The target is a bacterial cupin domain-containing protein.

Target sequence: MTGAIVEFKPGARTAWHSHPLGQTLIVTEGVGWTQVEGEPIVEFQAGDILLCPADKKHWHGATPTQGMTHVAVQEALDGKNVTWMEKVTDAQYLIGPPNG

Starting nanobody, numbered sequentially along the chain: QVQLVESGGGLVQAGGSLRLSCAVSGRSIIIDIMGWFRQAPGKEREFVATIAVLLGDTLYADSVKGRFTISRDTAKNMVFLQMNSLKIEDTALYYCAVARYYLRGRPLTESTVLYWGQGTQVTVSS

Structure prediction before any mutation:
């Protein structure tokens, strides 16, 4: 089991990526967004937990107005842990979560 | 191949108790978000309880709060639902699930479920 603390400034986000082994994000501060390709953006906040399933192309980051910090935790198993893909464009990112 | 196998269902009188088990194979549950849903005859499947296994944080549907307890045993790769003070309206097929998101204070939704079990029947009689 390994963990890292990752901090995002407002507007910052990862590239599109996937996890061959899966990974859990524990949100410790702020408000953020995540999206699986082809699905709506989901808003999350401190106290939320996200399971990044294997083989799903996704991204996560802060919102345009608030920063976000999370701990990344993955099972202490073997092998490759991430495949990085293209950057998330402003157009993709600024769609934001649906009202509801 | 990930499989979730529920057991422990059966017939029980109102006021009684049952303990459901969910054995998971094909993946470790230690970083998973696990949950229970149920579907009564003629109704849509509804959220019952969830546990973020790593931290042990839990959430319950209002209809079961104080009566049901979700727990885990990571060494056995199992999740449990202890159901006390059972009511006739608890009659349903109970499903174990692995979910994508634990949004604190909010129930799991079916759209976030990655893997379902086949279900175990709980029947509460008067």
């Amino acid at each position: 089991m390994t963990g890292a603390i990752v901090e995002f400034k407002p507007g910052a986000r990862t590239a599109w990526h996937s996890h061959p082994l899966g990974q859990t994000l524990i949100v410790t501060e702020g408000v953020g967004w995540t999206q699986v390709e082809g699905e709506p953006i989901v808003e999350f906040q401190a106290g939320d937990i996200l399971l990044c399933p294997a083989d799903k192309k996704h991204w996560h980051g802060a919102t345009p107005t608030q920063g976000m910090t999370h701990v990344a935790v993955q099972e202490a198993l073997d092998g490759k842990n991430v495949t990085w893909m293209e950057k998330v464009t402003d157009a993709q990112y600024l769609i934001g979560p649906p009202n509801g | 191949q990930v499989q979730l196998v529920e057991s422990g269902g059966g017939l029980v009188q109102a006021g009684g108790s049952l303990r459901l088990s969910c054995a998971v194979s094909g993946r470790s549950i230690i970083i998973d978000i696990m949950g229970w849903f149920r579907q009564a005859p003629g109704k849509e499947r509804e959220f019952v309880a969830t546990i973020a296994v790593l931290l042990g944080d839990t959430l319950y549907a209002d209809s079961v709060k104080g009566r049901f307890t979700i727990s885990r045993d990571t060494a056995k790769n199992m999740v449990f639902l202890q159901m006390n003070s059972l009511k006739i309206e608890d009659t349903a097929l109970y499903y174990c699930a692995v979910a994508r998101y634990y949004l604190r204070g909010r129930p799991l939704t079916e759209s976030t479920v990655l893997y379902w079990g086949q279900g175990t029947q709980v029947t509460v009689s008067s």

Every structure and binding outcome here is a prediction from a modeled target–binder complex, not a measurement.

## Mutant 1: position 33

Ile33Asp, in the binder's CDR1, is predicted to be deleterious relative to the starting design. Ile33 packs against target Ile49, whereas the mutant cannot be placed on the target with confidence. A carboxylate is costly to strip of water, so it probably suits this hydrophobic spot poorly.

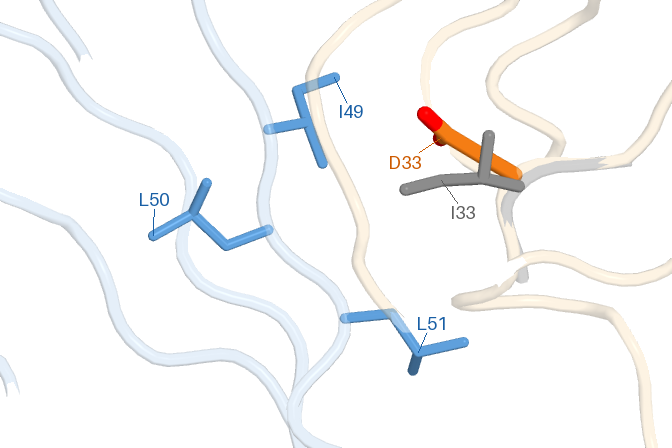
Ile33Asp laid onto the earlier pose beside target Ile49, Leu50 and Leu51, with the old side chain gray, the new one orange and target residues blue. In every panel, a dashed line is a polar contact in that particular model; the discussion ignores those that don't recur across predictions.

## Mutant 2: positions 55 and 101

The prediction for Leu55Val/Tyr101Val is deleterious. In the starting design, still the best so far, CDR2 Leu55 rests on target Ile26 and CDR3 Tyr101 on target Thr34 and Leu50. The mutant has no reliable pose. Valine is hydrophobic but short and may fail to reach these partners, though either swap could be responsible.

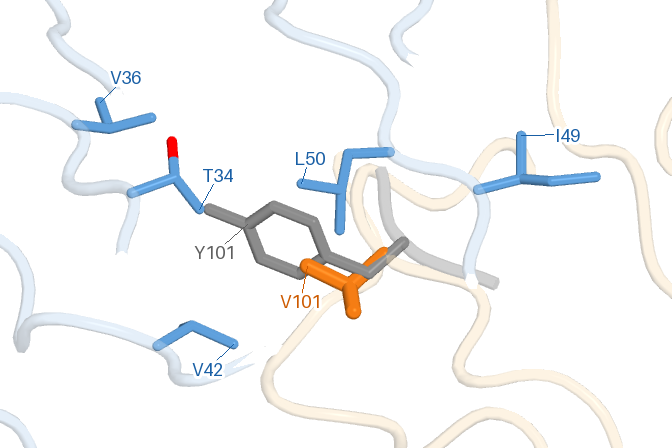
Tyr101Val with target Thr34, Val36, Val42, Ile49 and Leu50.

## Mutant 3: positions 28 and 32

Ser28Arg/Asp32Asn, both in CDR1, is also predicted to be deleterious. Ser28 only grazes target Glu75, Asp32 only grazes target Leu51, and the mutant's placement is uncertain. The pair makes the loop more positive, but such marginal contacts do not explain the result.

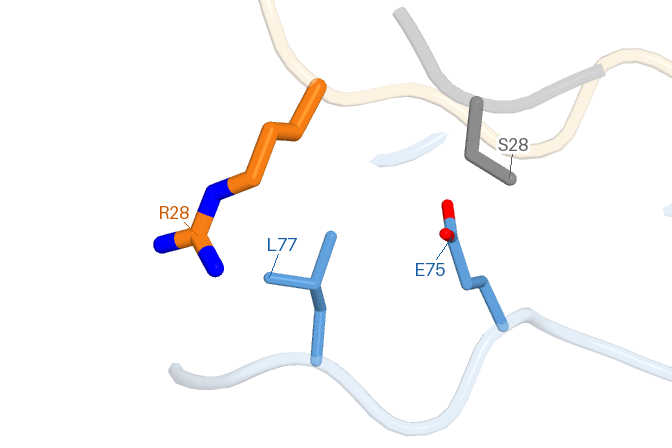
Ser28Arg laid onto the earlier pose near target Glu75 and Leu77.

## Mutant 4: positions 100 and 102

Modeling marks Arg100Val/Tyr102Asn, in CDR3, as deleterious. Arg100 lies against target Val36 and forms a salt bridge with Glu39, while Tyr102 packs on target Ile49. Their backbones hydrogen-bond to those of target Leu51 and Ile49, respectively, much like paired β-strands.

No dependable pose emerges for the mutant. Valine cannot make the salt bridge and asparagine offers little hydrophobic surface, so both swaps may remove support for this pairing.

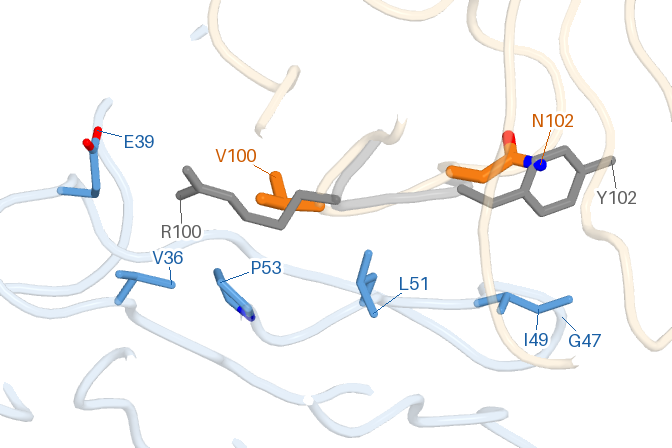
Arg100Val/Tyr102Asn with target Val36, Glu39, Gly47, Ile49, Leu51 and Pro53.

## Mutant 5: positions 54 and 114

Leu54Ile/Leu114Thr is predicted to be neutral. In CDR2, Leu54 brushes target Ile26 and Val73, and its replacement packs properly against Ile26. In CDR3, Leu114 rests on target Pro53, but threonine keeps no stable contact. Binder Ile31 and Ile33 also pick up target Leu51 and Leu50, respectively. The gains and the loss may cancel, and the starting design is retained.

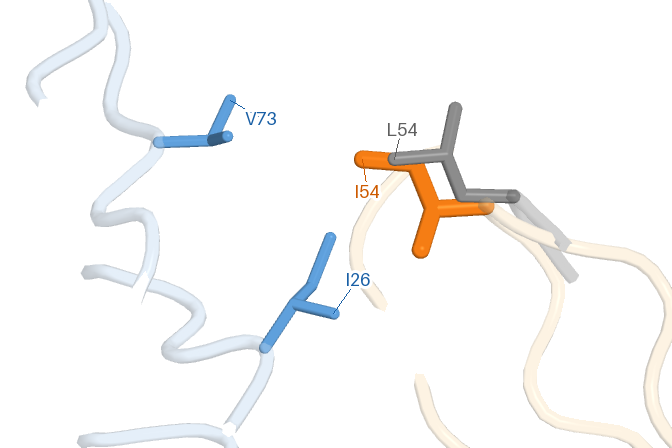
Leu54Ile with target Ile26 and Val73.

## Mutant 6: positions 33 and 104

Ile33Val/Arg104Thr comes out as deleterious in the prediction. Ile33 contacts target Ile49, and CDR3 Arg104 lies against target Gly47 and hydrogen-bonds through its backbone to Asp48. The mutant cannot be positioned reliably. Threonine gives up a long, positive side chain near an acidic residue, which may matter, but its effect cannot be separated from that of Val33.

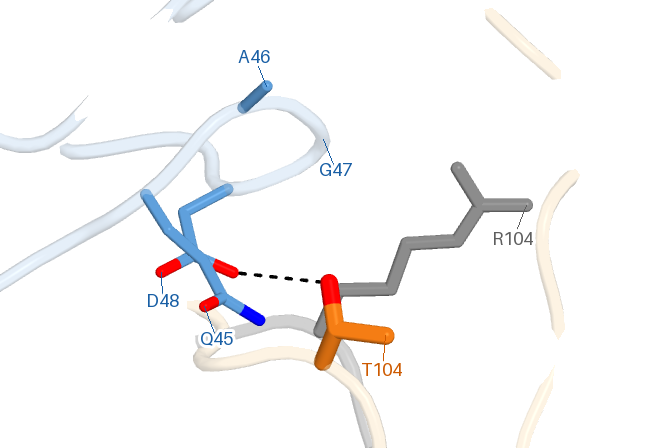
Arg104Thr with target Gln45, Ala46, Gly47 and Asp48.

## Mutant 7: positions 101 and 114

For Tyr101His/Leu114Asp, the predicted effect is deleterious. Tyr101 covers target Thr34 and Leu50, and Leu114 meets target Pro53. The mutant's pose is unresolved. Both swaps put more polar groups against largely nonpolar surface, a plausible cost, although the share of each is unknown.

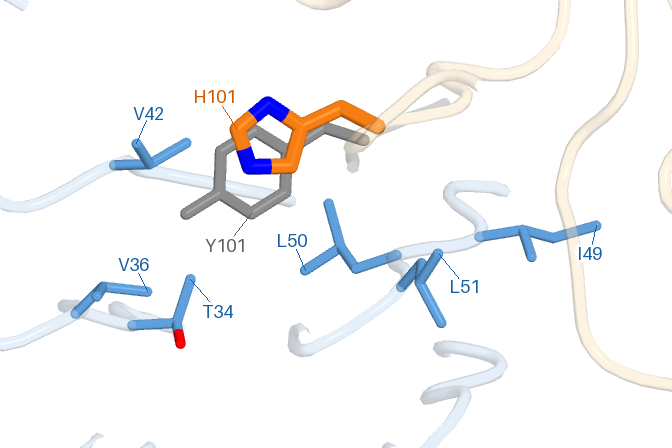
Tyr101His with target Thr34, Val36, Val42, Ile49, Leu50 and Leu51.

## Mutant 8: positions 101 and 103

Tyr101Lys/Leu103Val is predicted to be deleterious. It replaces the CDR3 side chains that pack against target Thr34 and Leu50 (Tyr101) and Asp48 (Leu103), and yields no trustworthy pose. Lysine may bring an unpaired charge to the hydrophobic Leu50, while valine offers Asp48 less reach and no polar partner.

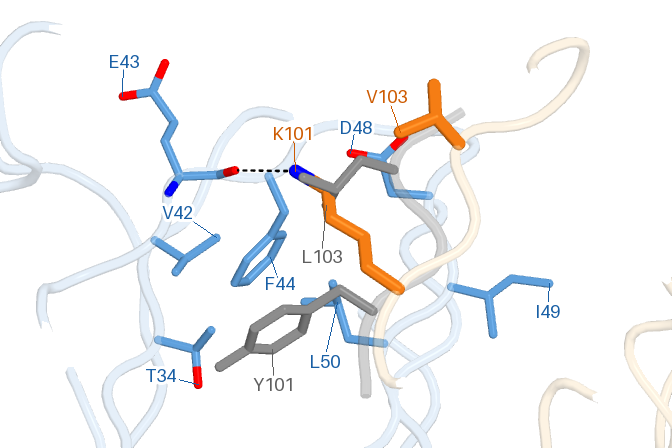
Tyr101Lys/Leu103Val with target Thr34, Val42, Glu43, Phe44, Asp48, Ile49 and Leu50.

## Mutant 9: positions 102 and 114

A deleterious outcome is predicted for Tyr102Trp/Leu114Arg. Tyr102 meets target Ile49 through both packing and backbone pairing, and Leu114 touches target Pro53. Where the mutant sits is unclear. The larger indole could crowd the paired backbones, or arginine could fit badly beside the proline.

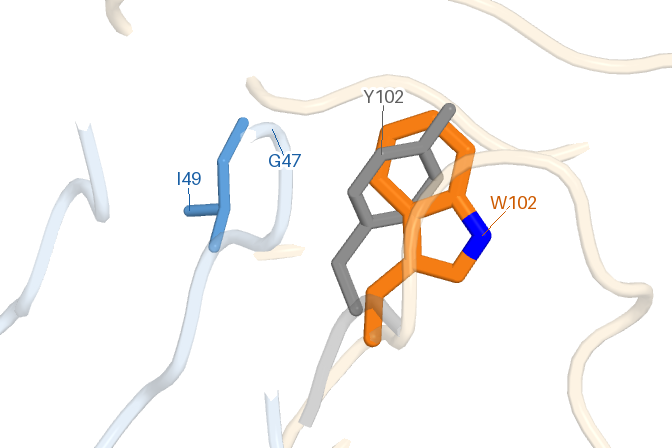
Tyr102Trp with target Gly47 and Ile49.

## Mutant 10: positions 33 and 103

Ile33Tyr/Leu103Gln is likewise predicted to be deleterious. The original residues pack on target Ile49 and Asp48, respectively, and the mutant has no well-defined placement. Tyrosine may be too bulky for the space beside Ile49. Glutamine could in principle hydrogen-bond to Asp48, but its own effect is not isolated.

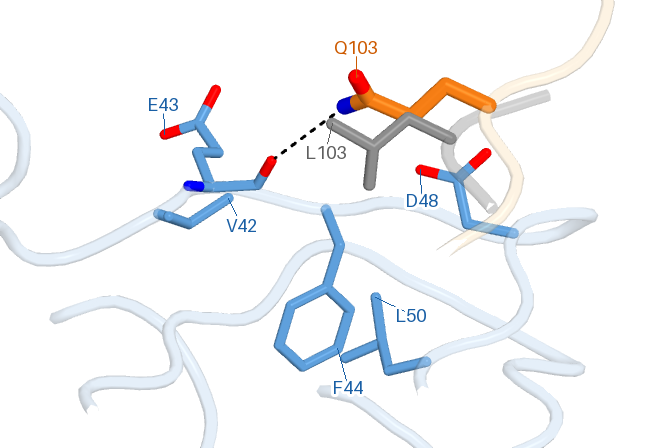
Leu103Gln with target Val42, Glu43, Phe44, Asp48 and Leu50.

## Mutant 11: position 33

Ile33Pro is predicted to be beneficial. Proline keeps isoleucine's contact with target Ile49 and adds Leu51. Its compact, nonpolar ring probably suits these side chains, and it may also steady CDR1 by restricting the backbone.

The neighbors adjust: binder Ile31 gains target Val73 but loses its backbone hydrogen bond to Thr24, binder Leu55 leaves target Ile26, and binder Tyr102 stops packing on target Ile49. This mutant becomes the best design so far.

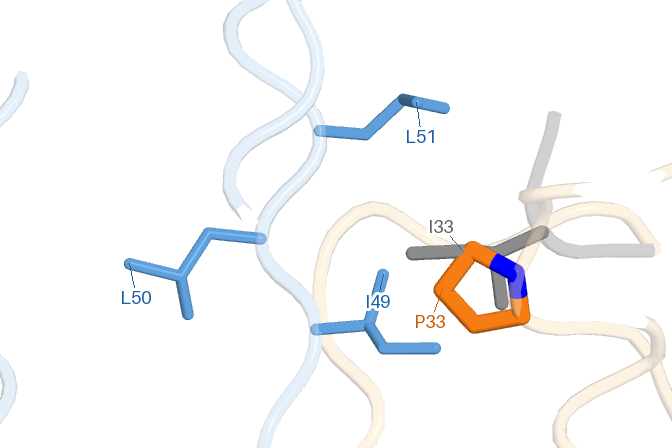
Ile33Pro with target Ile49, Leu50 and Leu51.

## Mutant 12: positions 101 and 103

Added to the Pro33 design, Tyr101Ile/Leu103Arg has a beneficial predicted effect. Tyr101 here contacts target Val42 and Leu50, and isoleucine retains only Leu50. Arg103 still packs on target Asp48, as leucine does, but also forms a salt bridge with it and a hydrogen bond to the backbone of Glu43. These polar bonds are a likely source of the gain, though neither swap is tested alone.

Elsewhere, binder Asp32 and Leu54 gain packing on target Leu51 and Ile26, respectively, and binder Arg100 leaves target Pro53. Binder Arg104 trades a hydrogen bond to the backbone of target Ala46 for backbone pairing with Gly47. Both swaps are carried forward.

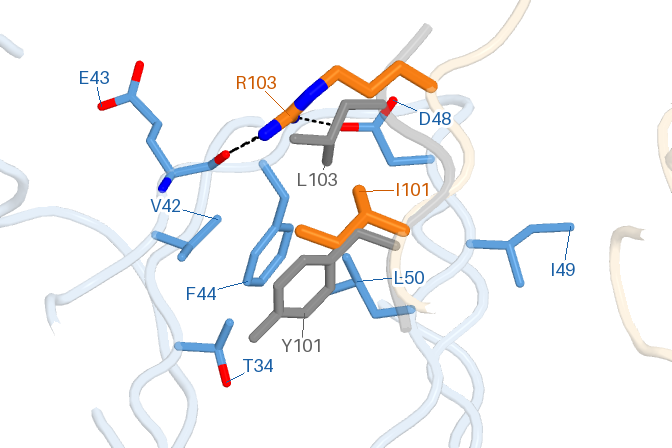
Tyr101Ile/Leu103Arg with target Thr34, Val42, Glu43, Phe44, Asp48, Ile49 and Leu50.

## Mutant 13: positions 31 and 100

Against the best design so far, Ile31Met/Arg100Phe is predicted to be deleterious. Met31 preserves isoleucine's contacts with target Thr24 and Val73. Phe100 keeps the backbone bond to target Leu51 and adds packing on Val42. Binder Arg27 and Tyr102 gain target Leu51 and Ile49, respectively, while binder Asp32 loses Leu51 and Arg104 loses its pairing with Gly47.

These exchanges do not clearly explain the decline. Removing a positive charge near target Glu39 may contribute, although that salt bridge is absent from the parent model. Neither swap is kept.

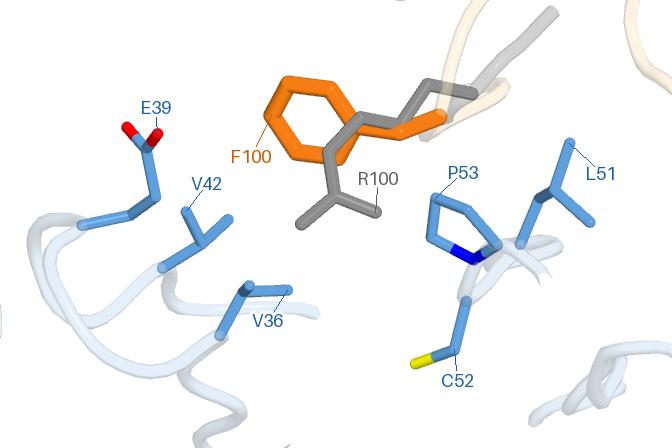
Arg100Phe with target Val36, Glu39, Val42, Leu51, Cys52 and Pro53.

## Mutant 14: position 27

Arg27Asp, in CDR1, is predicted to be strongly deleterious. Arg27 only skims target Thr24 and Leu51, yet the swap shifts the whole pose, leaving Asp27 against target Leu21. Binder Ile31 loses target Thr24 and Val73, and binder Asp32 loses Leu51. New contacts from binder Ile101 to target Asp48 and from Arg103 to Gln45 apparently fail to compensate. Arginine's length or charge may help seat CDR1 despite its light contact, and it stays.

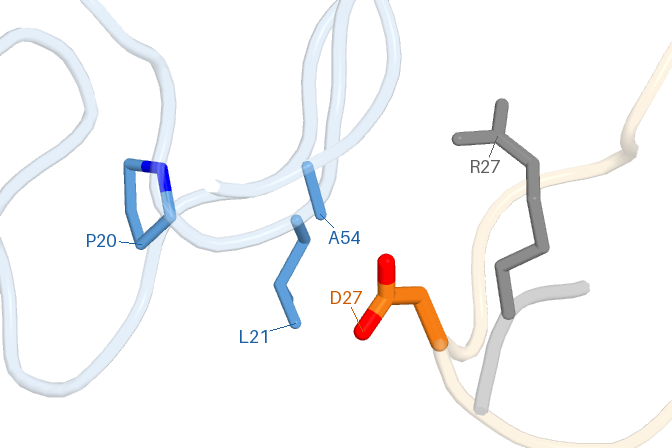
Arg27Asp, with the old binder laid onto the new pose, near target Pro20, Leu21 and Ala54.

## Mutant 15: positions 52 and 114

The models predict Ala52Val/Leu114Gly to be beneficial. In CDR2, Ala52 has no persistent contact, and valine just reaches target Ile49. Leu114 here packs on target Leu51 and Pro53, and glycine gives up both. Binder Arg27 replaces Asp32 against target Leu51, and binder Arg104 loses its pairing with target Gly47.

The contacts alone do not account for the gain. Valine may fill space near the interface, or glycine may let CDR3 relax. Both swaps join the best design so far.

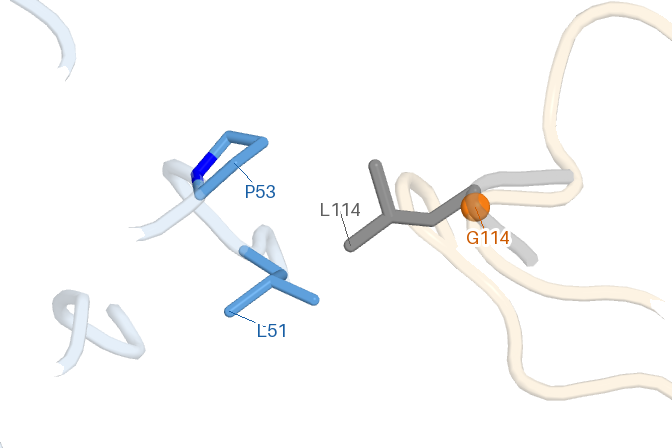
Leu114Gly with target Leu51 and Pro53.

## Mutant 16: positions 102 and 115

Tyr102Gly/Tyr115Trp, in CDR3, has a strongly deleterious predicted effect. Gly102 retains tyrosine's backbone bond to target Ile49. Tyr115 lightly touches target Leu51 and Pro53, and tryptophan grazes only Leu51. Binder Asp32 and Pro33 gain target Leu51, while binder Leu55 loses Ile49.

These changes look small for so large a drop. Glycine favors β-structure poorly and may loosen the paired segment, but Trp115 could also contribute. Neither swap is kept.

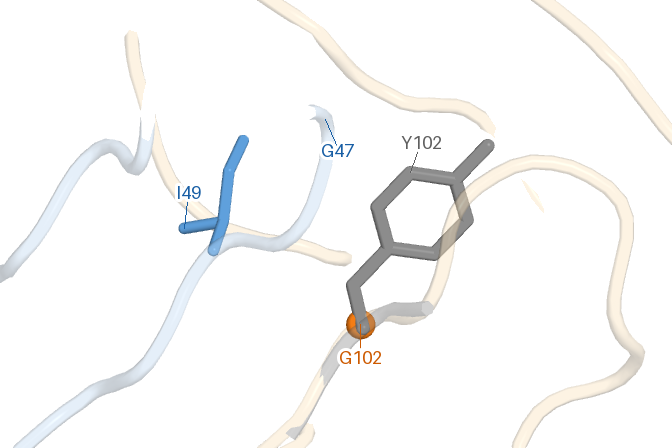
Tyr102Gly with target Gly47 and Ile49.

## What the target wants from a binder

The best design overall is mutant 15, carrying Ile33Pro/Ala52Val/Tyr101Ile/Leu103Arg/Leu114Gly. It is predicted to bind far better than the starting nanobody, with moderate confidence in the modeled interface.

Final sequence: QVQLVESGGGLVQAGGSLRLSCAVSGRSIIIDPMGWFRQAPGKEREFVATIVVLLGDTLYADSVKGRFTISRDTAKNMVFLQMNSLKIEDTALYYCAVARIYRRGRPLTESTVGYWGQGTQVTVSS

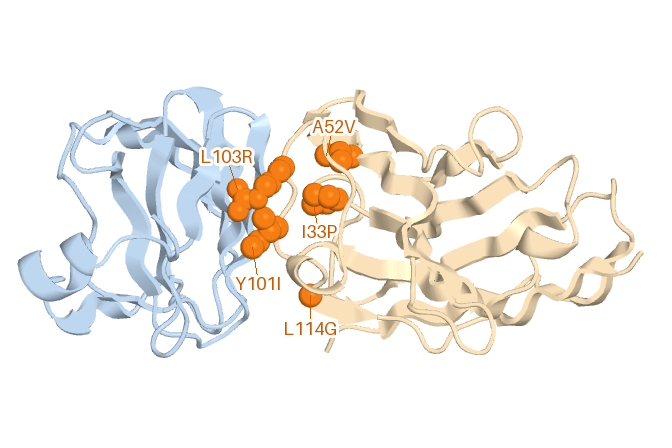
The final complex, with the target pale blue, the binder pale orange and side chains that differ from the start as orange spheres.

The predictions favor a CDR3 that runs along the target strand from Gly47 to Leu51, held by backbone hydrogen bonds from binder residues 100, 102 and 104. The favored side chains match their surroundings: Arg100 pairs with target Glu39, hydrophobic Ile101 covers Leu50, Arg103 engages Asp48 and the Glu43 backbone, and Arg104 lies against Gly47. Tyrosine remains the preferred residue among those tried at 102.

CDR1 and CDR2 supply mostly nonpolar packing. Binder Ile31 meets target Met1, Thr24 and Val73, Leu54 meets Ile26, and Pro33 and Leu55 meet Ile49. Binder Arg27 packs on target Leu51 and hydrogen-bonds to Thr24. Position 114 appears not to need a target contact.

The clearest things to avoid, in these predictions, are aspartates at binder positions 27 and 33, each deleterious alone. Paired swaps give less certain evidence against removing Arg100 or Arg104, replacing Tyr102, placing polar or charged groups at 101, and adding charge at 114.